Mutating a nanobody against MsrB

A tryptophan, the bulkiest of side chains, marks a site made mostly of loops on the target, peptide methionine sulfoxide reductase MsrB from Gammaproteobacteria. The binder is a nanobody of 115 residues. Every structure and binding outcome here is computed, and none is measured.

Target sequence: MSHPDTDSDYDLTPLSEARKQELAASLSEEERRILLNQGTEPPFCGGLLDNKEDGIYHCKLCDLPLFRSTSKFESGTGWPSFYQPFHASHIREIRDTSHGMVRTEIRCARCDGHLGHVFPDGPAPTGLRYCLNSASLTFKA

Starting nanobody sequence: EVQLVESGGGLVQAGESLRLSCAASGSISKITAQGWYRQPPGKQREGVAAILSNGYTVYAESVKGRFAISKANAKNTVYLQMNSLRPEDTAVYYCKVAGRGSAYWGQGTQVTVSS

The predicted pose of the binder on its target:
Amino acid sequence: MSHPDTDSDYDLTPLSEARKQELAASLSEEERRILLNQGTEPPFCGGLLDNKEDGIYHCKLCDLPLFRSTSKFESGTGWPSFYQPFHASHIREIRDTSHGMVRTEIRCARCDGHLGHVFPDGPAPTGLRYCLNSASLTFKA
Amino acid sequence: EVQLVESGGGLVQAGESLRLSCAASGSISKITAQGWYRQPPGKQREGVAAILSNGYTVYAESVKGRFAISKANAKNTVYLQMNSLRPEDTAVYYCKVAGRGSAYWGQGTQVTVSS
């Protein structure tokens, strides 16, 4: 049996609920609403939407790297968009079959924090658009 | 290759309505979103509204409930209906089309709302 999920250089051990809540104590109420309660920030107002700097976007809660600036693209949607994650194992995908809609939710693989959704309408090379809440991310140059 | 032309701007009084149109020439495959941005005097350009490829509409909080975005696919045209206009809506309004990592902008149309 191969180990397809173990090629990351990062510790991906899932956080306990207690540890997750401890880290969440430093988050704003809006950040907790989004990361812990699957909220969505308003379009066009997120602080990282127009960020063009080179660097890495980390999970706001647990600091796992999630996306590189080199994967960021202009989607026109009002939310930050990426065509691939920092490492595939850092993102969990969950099928969301909520009433009337089928979407794929994405979460941080380590802390299970809500990040946004992924769609098949993105650019080459992946054809994917990872649509993120700025409030779920910290940018590090 | 894609040209976007805005129209419908002008001078109106507060409380009145205006409808902007954005006509696209050429074909944009694999569109992610079509929308409107505005640049108020002396400020940075800001997003106003977008209609996504699946038909979902999004709005900036400052215009939600007053503005409505729509499109007419047969005419290759995106519209912005602006109701209950306020002096702070005064700006140059730009049409934007985004697809597969590329974005195209119109030249802009002036909207001025007097008190």

Numbering runs sequentially along each chain, not by an antibody scheme. In the starting model, the binder's Val58 lies against that tryptophan, the target's Trp79, and against Pro43 and Phe44. The binder's three variable loops, CDR1, CDR2 and CDR3, also meet target stretches from Glu74 to Thr77 and from Asp121 to Pro123. Each trial mutates one binder residue in the best design so far and is compared with that design.

1. Will Arg100 to Glu, in CDR3, let the binder engage the target more strongly? Yes, far more strongly, by prediction. Arginine lies along the target's Asp121, Gly122 and Pro123 and hydrogen-bonds to the Gly122 backbone, whereas glutamate only grazes Pro123 and Ala124. Meanwhile the binder's Thr32 gains a hydrogen bond to the backbone of the target's Asp121. That bond may help, but the contacts do not fully explain so large a gain. Glu100 is carried forward.

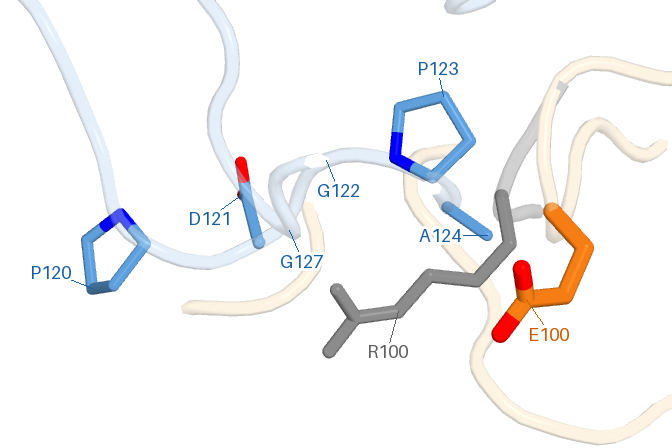
Arg100 to Glu beside the target's Asp121, Gly122, Pro123 and Ala124, with the old side chain gray, the new one orange and target residues blue. In every panel, a dashed line is a polar contact in that particular model; the text goes by what most predictions agree on, which may be fewer bonds.

2. Is the variant with Thr32 to Asn, in CDR1, predicted to be the better binder? No, it is predicted worse. Asparagine keeps threonine's contact with the target's Ser75 and its bond to the Asp121 backbone, but no longer meets Arg129. The binder's Ala33 also loses the target's Thr77, and the binder's Ser53 loses its hydrogen bond to Asp121. Threonine's compact, branched shape may seat these neighbours better, and it stays.

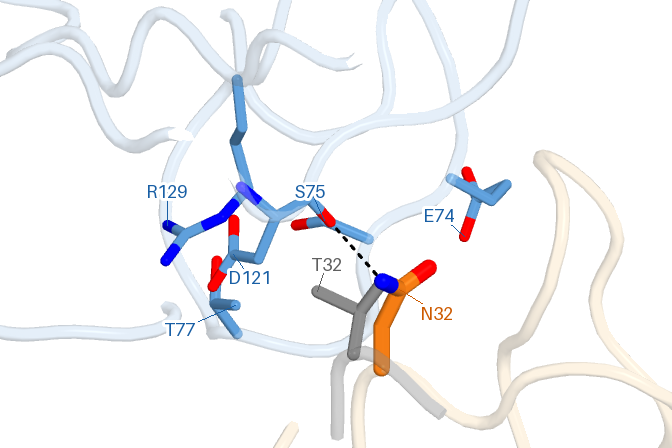
Thr32 to Asn, with the target's Ser75, Thr77, Asp121 and Arg129.

3. True or false: with Ser53 to Arg, in CDR2, the binder is expected to bind less well than the best design so far. True, it is expected to bind less well. Serine hydrogen-bonds to the target's Asp121, while arginine, despite its opposite charge, merely brushes that aspartate. The binder also loses the bond from its Thr32 to the Asp121 backbone and the contact of its Ala33 with the target's Thr77. Reach and geometry seem to matter more than charge here, and Ser53 remains.

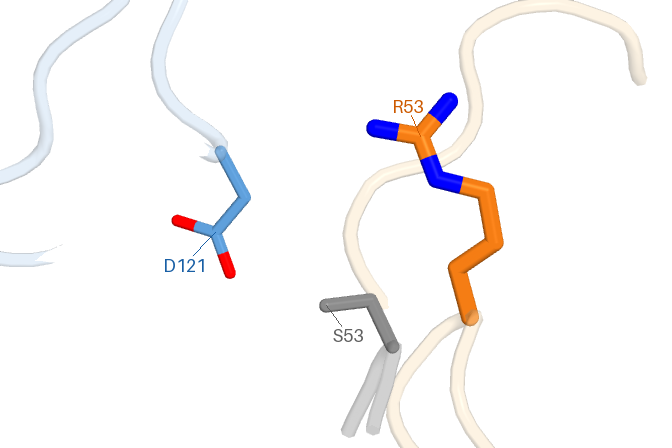
Ser53 to Arg, with the target's Asp121.

4. Does Ala33 to His, in CDR1, make the binder less effective at binding? Yes, far less effective in the prediction. Alanine's methyl group sits against the target's Gly76 and Thr77. With histidine, no reliable arrangement of the complex emerges, so there are no new contacts to inspect. A ring is probably too large for a position this near the target's backbone, and the mutation is dropped.

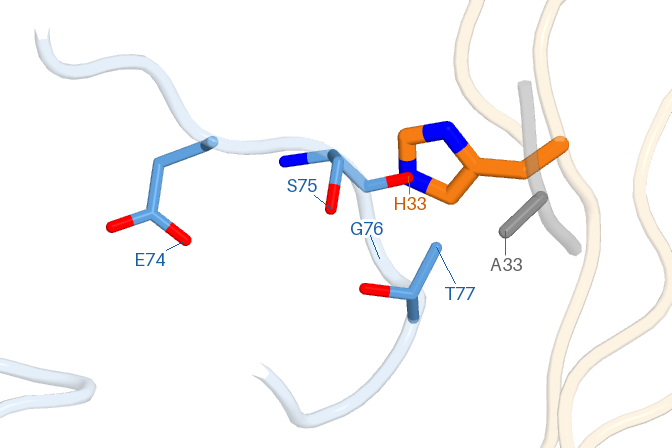
Ala33 to His, with the target's Ser75, Gly76 and Thr77.

5. Will Leu52 to Arg, in CDR2, strengthen the binder's hold on the target? No, the predicted hold is far weaker. Leucine rests against the target's Thr77, but the arginine variant cannot be placed on the target with confidence. A long, charged side chain plausibly suits this spot poorly, particularly with the target's own Arg129 nearby. Arginine is not kept.

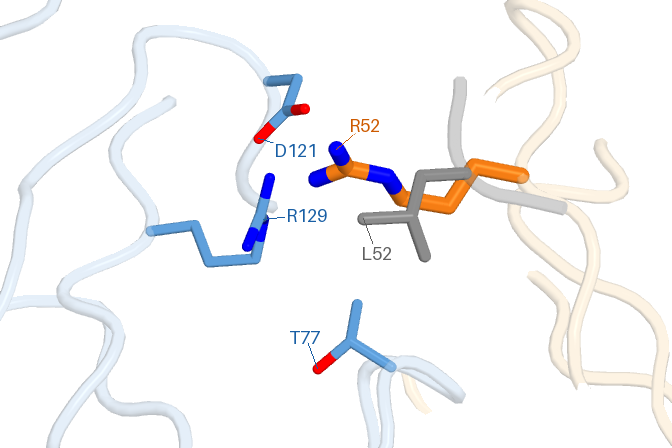
Leu52 to Arg, with the target's Thr77, Asp121 and Arg129.

6. Is the variant with Ser53 to Ile, in CDR2, predicted to be the better binder? No, it is predicted worse. Isoleucine has no hydroxyl to offer the target's Asp121, so serine's hydrogen bond gives way to a faint contact. The bond from the binder's Thr32 to the Asp121 backbone disappears too, which suggests that the two bonds support each other. Serine is retained.

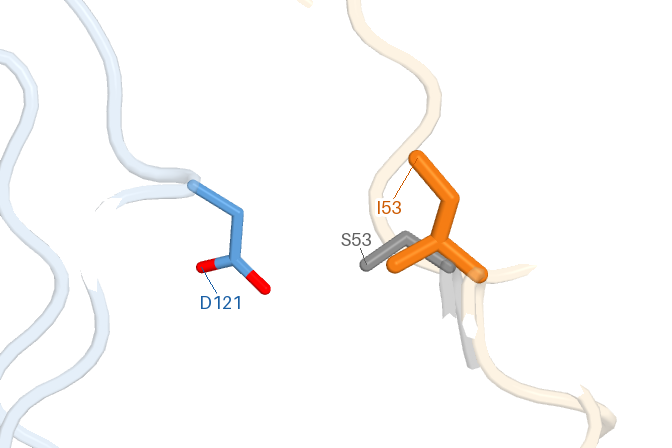
Ser53 to Ile, with the target's Asp121.

7. True or false: with Ala103 to Gly, in CDR3, predicted binding falls below that of the best design so far. True, it falls far below. Alanine has only a marginal contact with the target's Glu74, yet without its methyl group the binding arrangement becomes uncertain. So light a contact does not explain the loss; glycine's extra backbone freedom may loosen the loop. Ala103 stays.

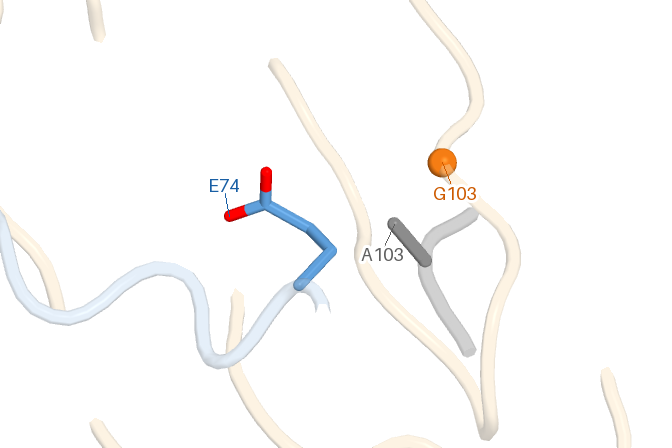
Ala103 to Gly, with the target's Glu74.

8. Does Ser102 to Gly, in CDR3, leave the binder less effective at binding? Yes, it is predicted to be less effective. Serine skims the target's Glu74, whereas glycine has no consistent contact with the target. The binder's Thr32, on another loop, also loses its bond to the Asp121 backbone. A more flexible CDR3 may shift how the whole binder sits, and the mutation is set aside.

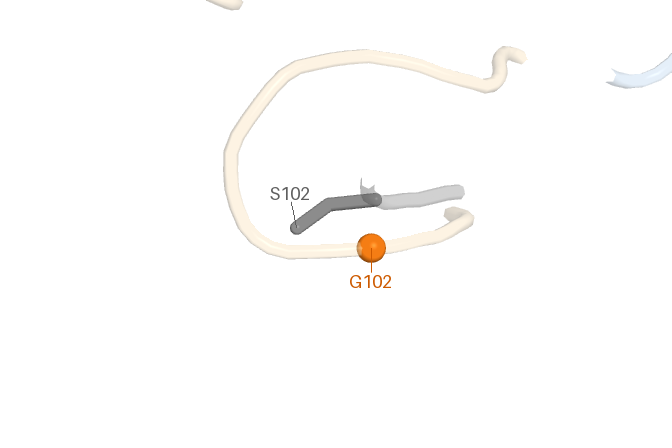
Ser102 to Gly, with no target residue close enough to be drawn.

9. Will Gly101 to Phe, in CDR3, let the binder engage the target more strongly? No, far less strongly, according to the model. Glycine lies just within reach of the target's Phe73, Glu74 and Pro123. An aromatic ring could in principle nestle against phenylalanine and proline, but this variant yields no trustworthy complex. There may be no room for the ring, or the loop may need a backbone shape that glycine adopts most easily. Gly101 remains.

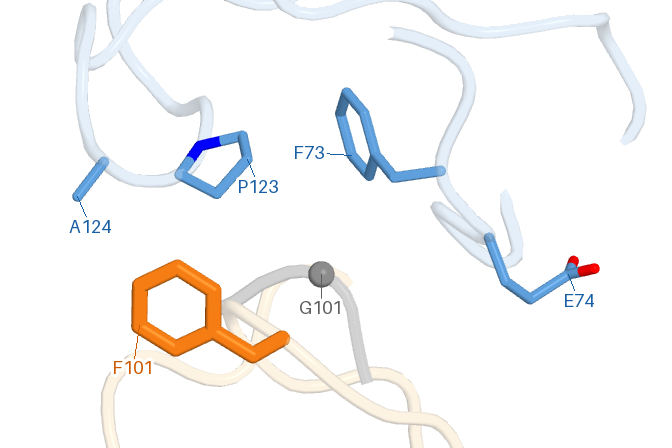
Gly101 to Phe, with the target's Phe73, Glu74, Pro123 and Ala124.

10. Is the variant with Ser53 to Tyr, in CDR2, predicted to be the better binder? No, it is predicted worse. Tyrosine has a hydroxyl, as serine does, but carries it at the far end of a rigid ring. It forms no lasting contact with the target, and the bonds to the target's Asp121 from both position 53 and the binder's Thr32 are lost. The hydroxyl apparently has to sit near the binder's backbone, and serine stays.

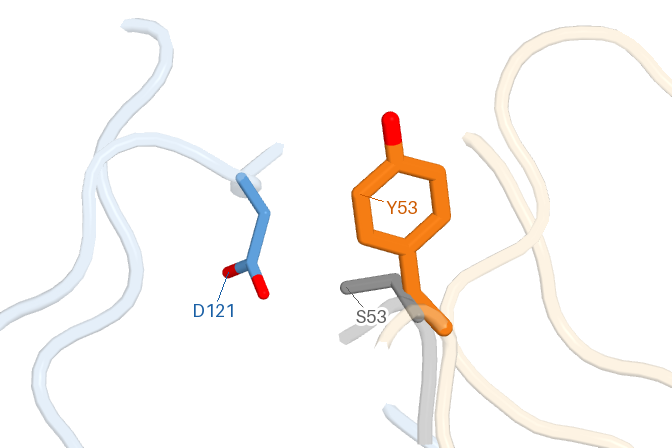
Ser53 to Tyr, with the target's Asp121.

11. True or false: with Gly101 to Leu, in CDR3, the binder is expected to bind less well than the best design so far. True, far less well in the model. Glycine's light contacts with the target's Phe73, Glu74 and Pro123 give way to a complex too uncertain to interpret. Leucine is smaller than phenylalanine and not aromatic, so the difficulty seems to go beyond rings. The mutation is dropped.

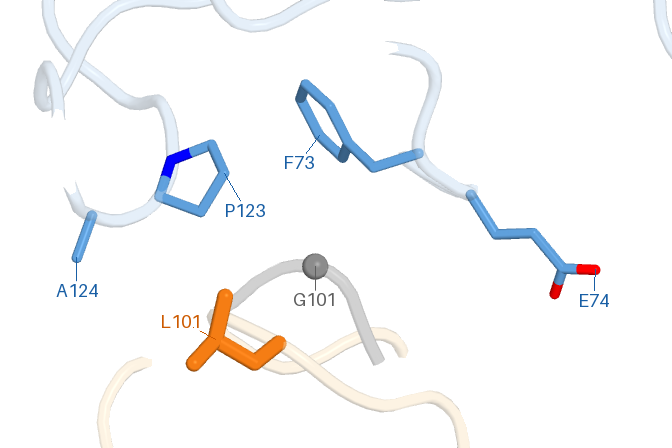
Gly101 to Leu, with the target's Phe73, Glu74, Pro123 and Ala124.

12. Does Gly101 to Met, in CDR3, render the binder less effective at binding? Yes, it is predicted to be far less effective. Methionine is unbranched and can bend into awkward spaces, yet the model finds no dependable fit where glycine borders the target's Phe73, Glu74 and Pro123. Either crowding or a need for glycine's backbone shape would account for all three replacements. Glycine is retained.

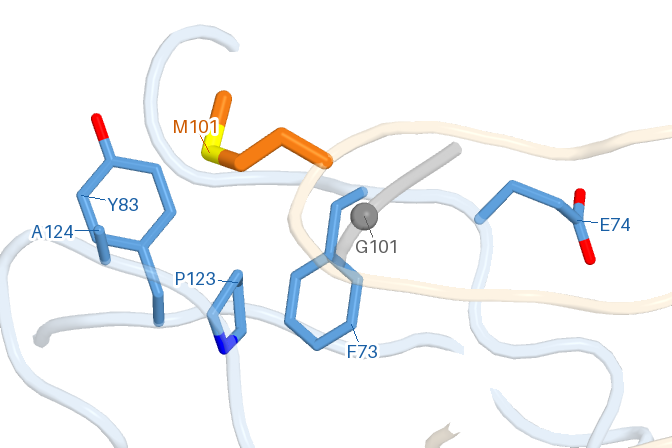
Gly101 to Met, with the target's Phe73, Glu74, Tyr83, Pro123 and Ala124.

13. Will Ser53 to Val, in CDR2, let the binder grip the target more strongly? No, the computed grip is weaker. Valine is nearer serine's size than the earlier replacements, but its nonpolar side chain only grazes the target's Asp121, and the binder's Thr32 again loses its bond to that residue's backbone. Small size alone appears insufficient without a well-placed hydroxyl. Ser53 stays.

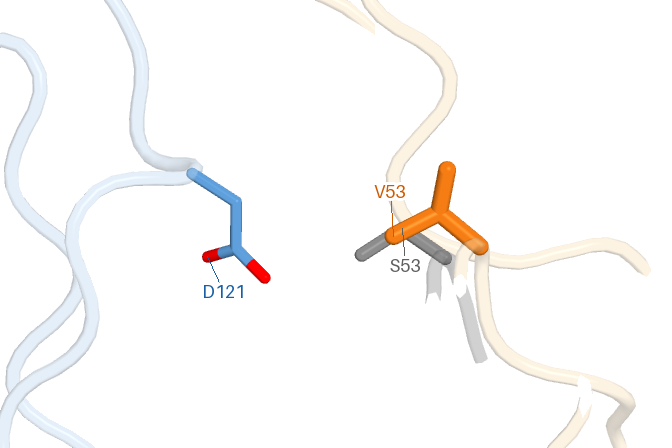
Ser53 to Val, with the target's Asp121.

14. Is the variant with Ala33 to Ser, in CDR1, predicted to be the better binder? Yes, it is predicted better. Alanine lies against the target's Gly76 and Thr77. Serine gives up the Thr77 contact, stays against Gly76 and adds hydrogen bonding to the backbone of Ser75 and Gly76. Its hydroxyl probably satisfies exposed backbone groups without the bulk that histidine brings. Ser33 joins Glu100 in the best design so far.

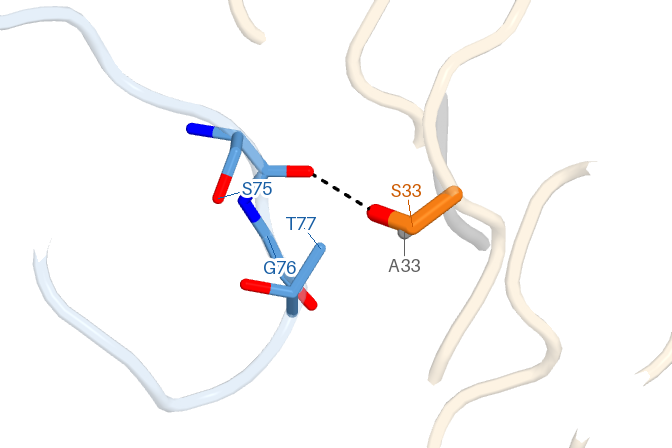
Ala33 to Ser, with the target's Ser75, Gly76 and Thr77.

15. True or false: with Leu52 to Ile, in CDR2, the binder is expected to bind less well than the best design so far. False; it is expected to bind better. Both residues rest against the target's Thr77, so the contacts do not explain the gain. Isoleucine is just as large and nonpolar but branches nearer the backbone, which may give a snugger fit or a steadier loop. Ile52 is carried forward.

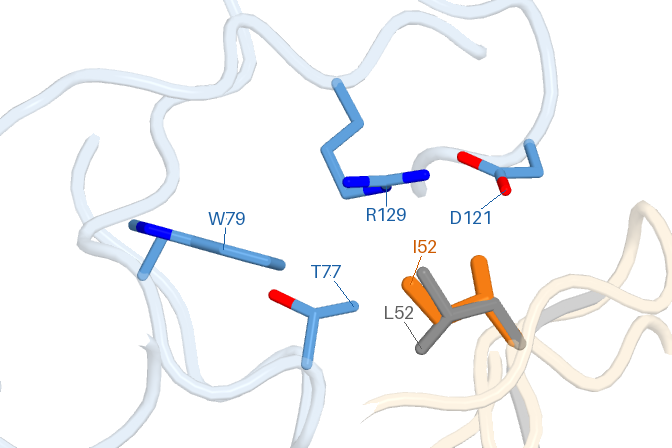
Leu52 to Ile, with the target's Thr77, Trp79, Asp121 and Arg129.

16. Does Tyr59 to Leu, in CDR2, make the binder less effective at binding? No, it is predicted to be about equally effective. Tyrosine and leucine alike make only glancing contact with the target's Pro43 and Phe44, so the ring and its hydroxyl seem to add little at this edge of the interface. With no clear gain, Tyr59 stays.

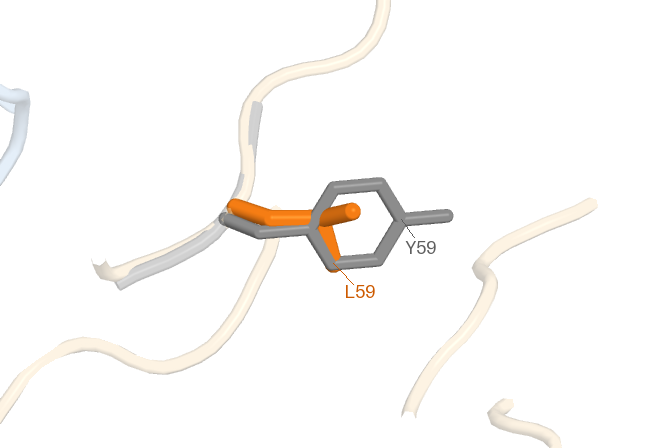
Tyr59 to Leu, with no target residue close enough to be drawn.

17. Will Glu100 to Arg, restoring the original CDR3 residue, let the binder engage the target more strongly? No, less strongly, by prediction. Glutamate brushes the target's Pro123 and Ala124, while arginine brushes only Pro123 and does not recover its original bond to the Gly122 backbone. Glutamate is thus favored in both settings, although these sparse contacts do not reveal why. Glu100 is kept.

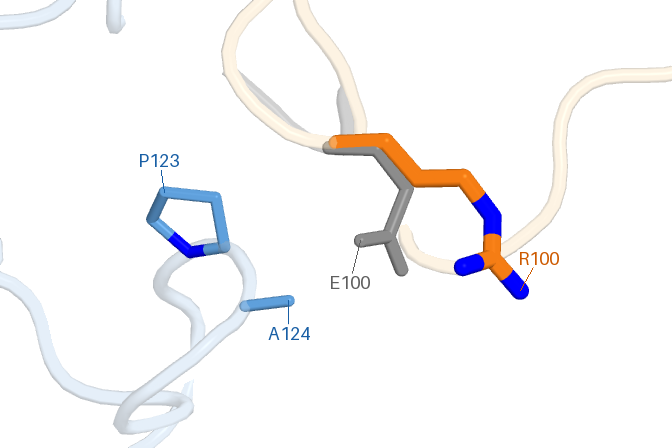
Glu100 to Arg, with the target's Pro123 and Ala124.

The best design overall is that of trial 15, combining Ala33 to Ser, Leu52 to Ile and Arg100 to Glu. It is predicted to bind far better than the starting nanobody, and its modelled interface is moderately confident.

Final nanobody sequence: EVQLVESGGGLVQAGESLRLSCAASGSISKITSQGWYRQPPGKQREGVAAIISNGYTVYAESVKGRFAISKANAKNTVYLQMNSLRPEDTAVYYCKVAGEGSAYWGQGTQVTVSS

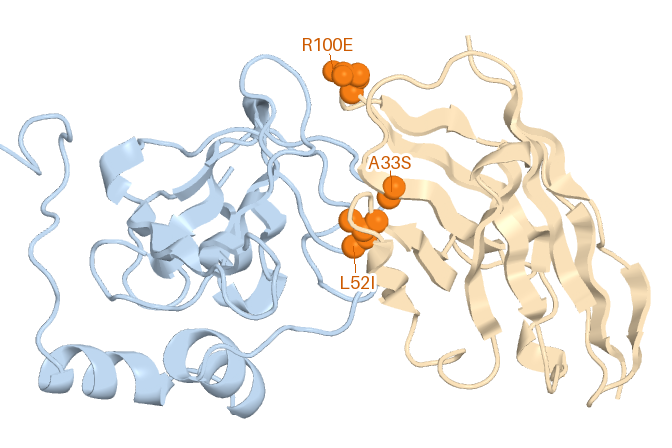
The whole final complex, with the target pale blue, the binder pale orange and the side chains that differ from the start as orange spheres.

For this target, the predictions favor small polar side chains at the binder's positions 32, 33 and 53. Thr32 meets the target's Ser75 and bonds to the Asp121 backbone, Ser33 bonds to the backbone of Ser75 and Gly76, and Ser53 bonds to Asp121. Position 52 suits a branched nonpolar residue against the target's Thr77, with isoleucine ahead of leucine. In CDR3, the predictions prefer Glu100 to arginine and favor keeping Gly101, Ser102 and Ala103, however light their contacts.

The rest of the modelled interface is never mutated, so its preferences are untested. The binder's Tyr37 meets the target's Phe44, its Val58 meets Pro43, Phe44 and Trp79, and its Glu61 meets Pro42. The binder's Lys96 forms a salt bridge with the target's Glu74, and its Ala98 lies against Ser75.

The predictions weigh most heavily against histidine at binder position 33, arginine at 52, large nonpolar side chains at 101 and glycine at 103. They also disfavor asparagine at 32, glycine at 102, and bulky or nonpolar replacements for the serine at 53.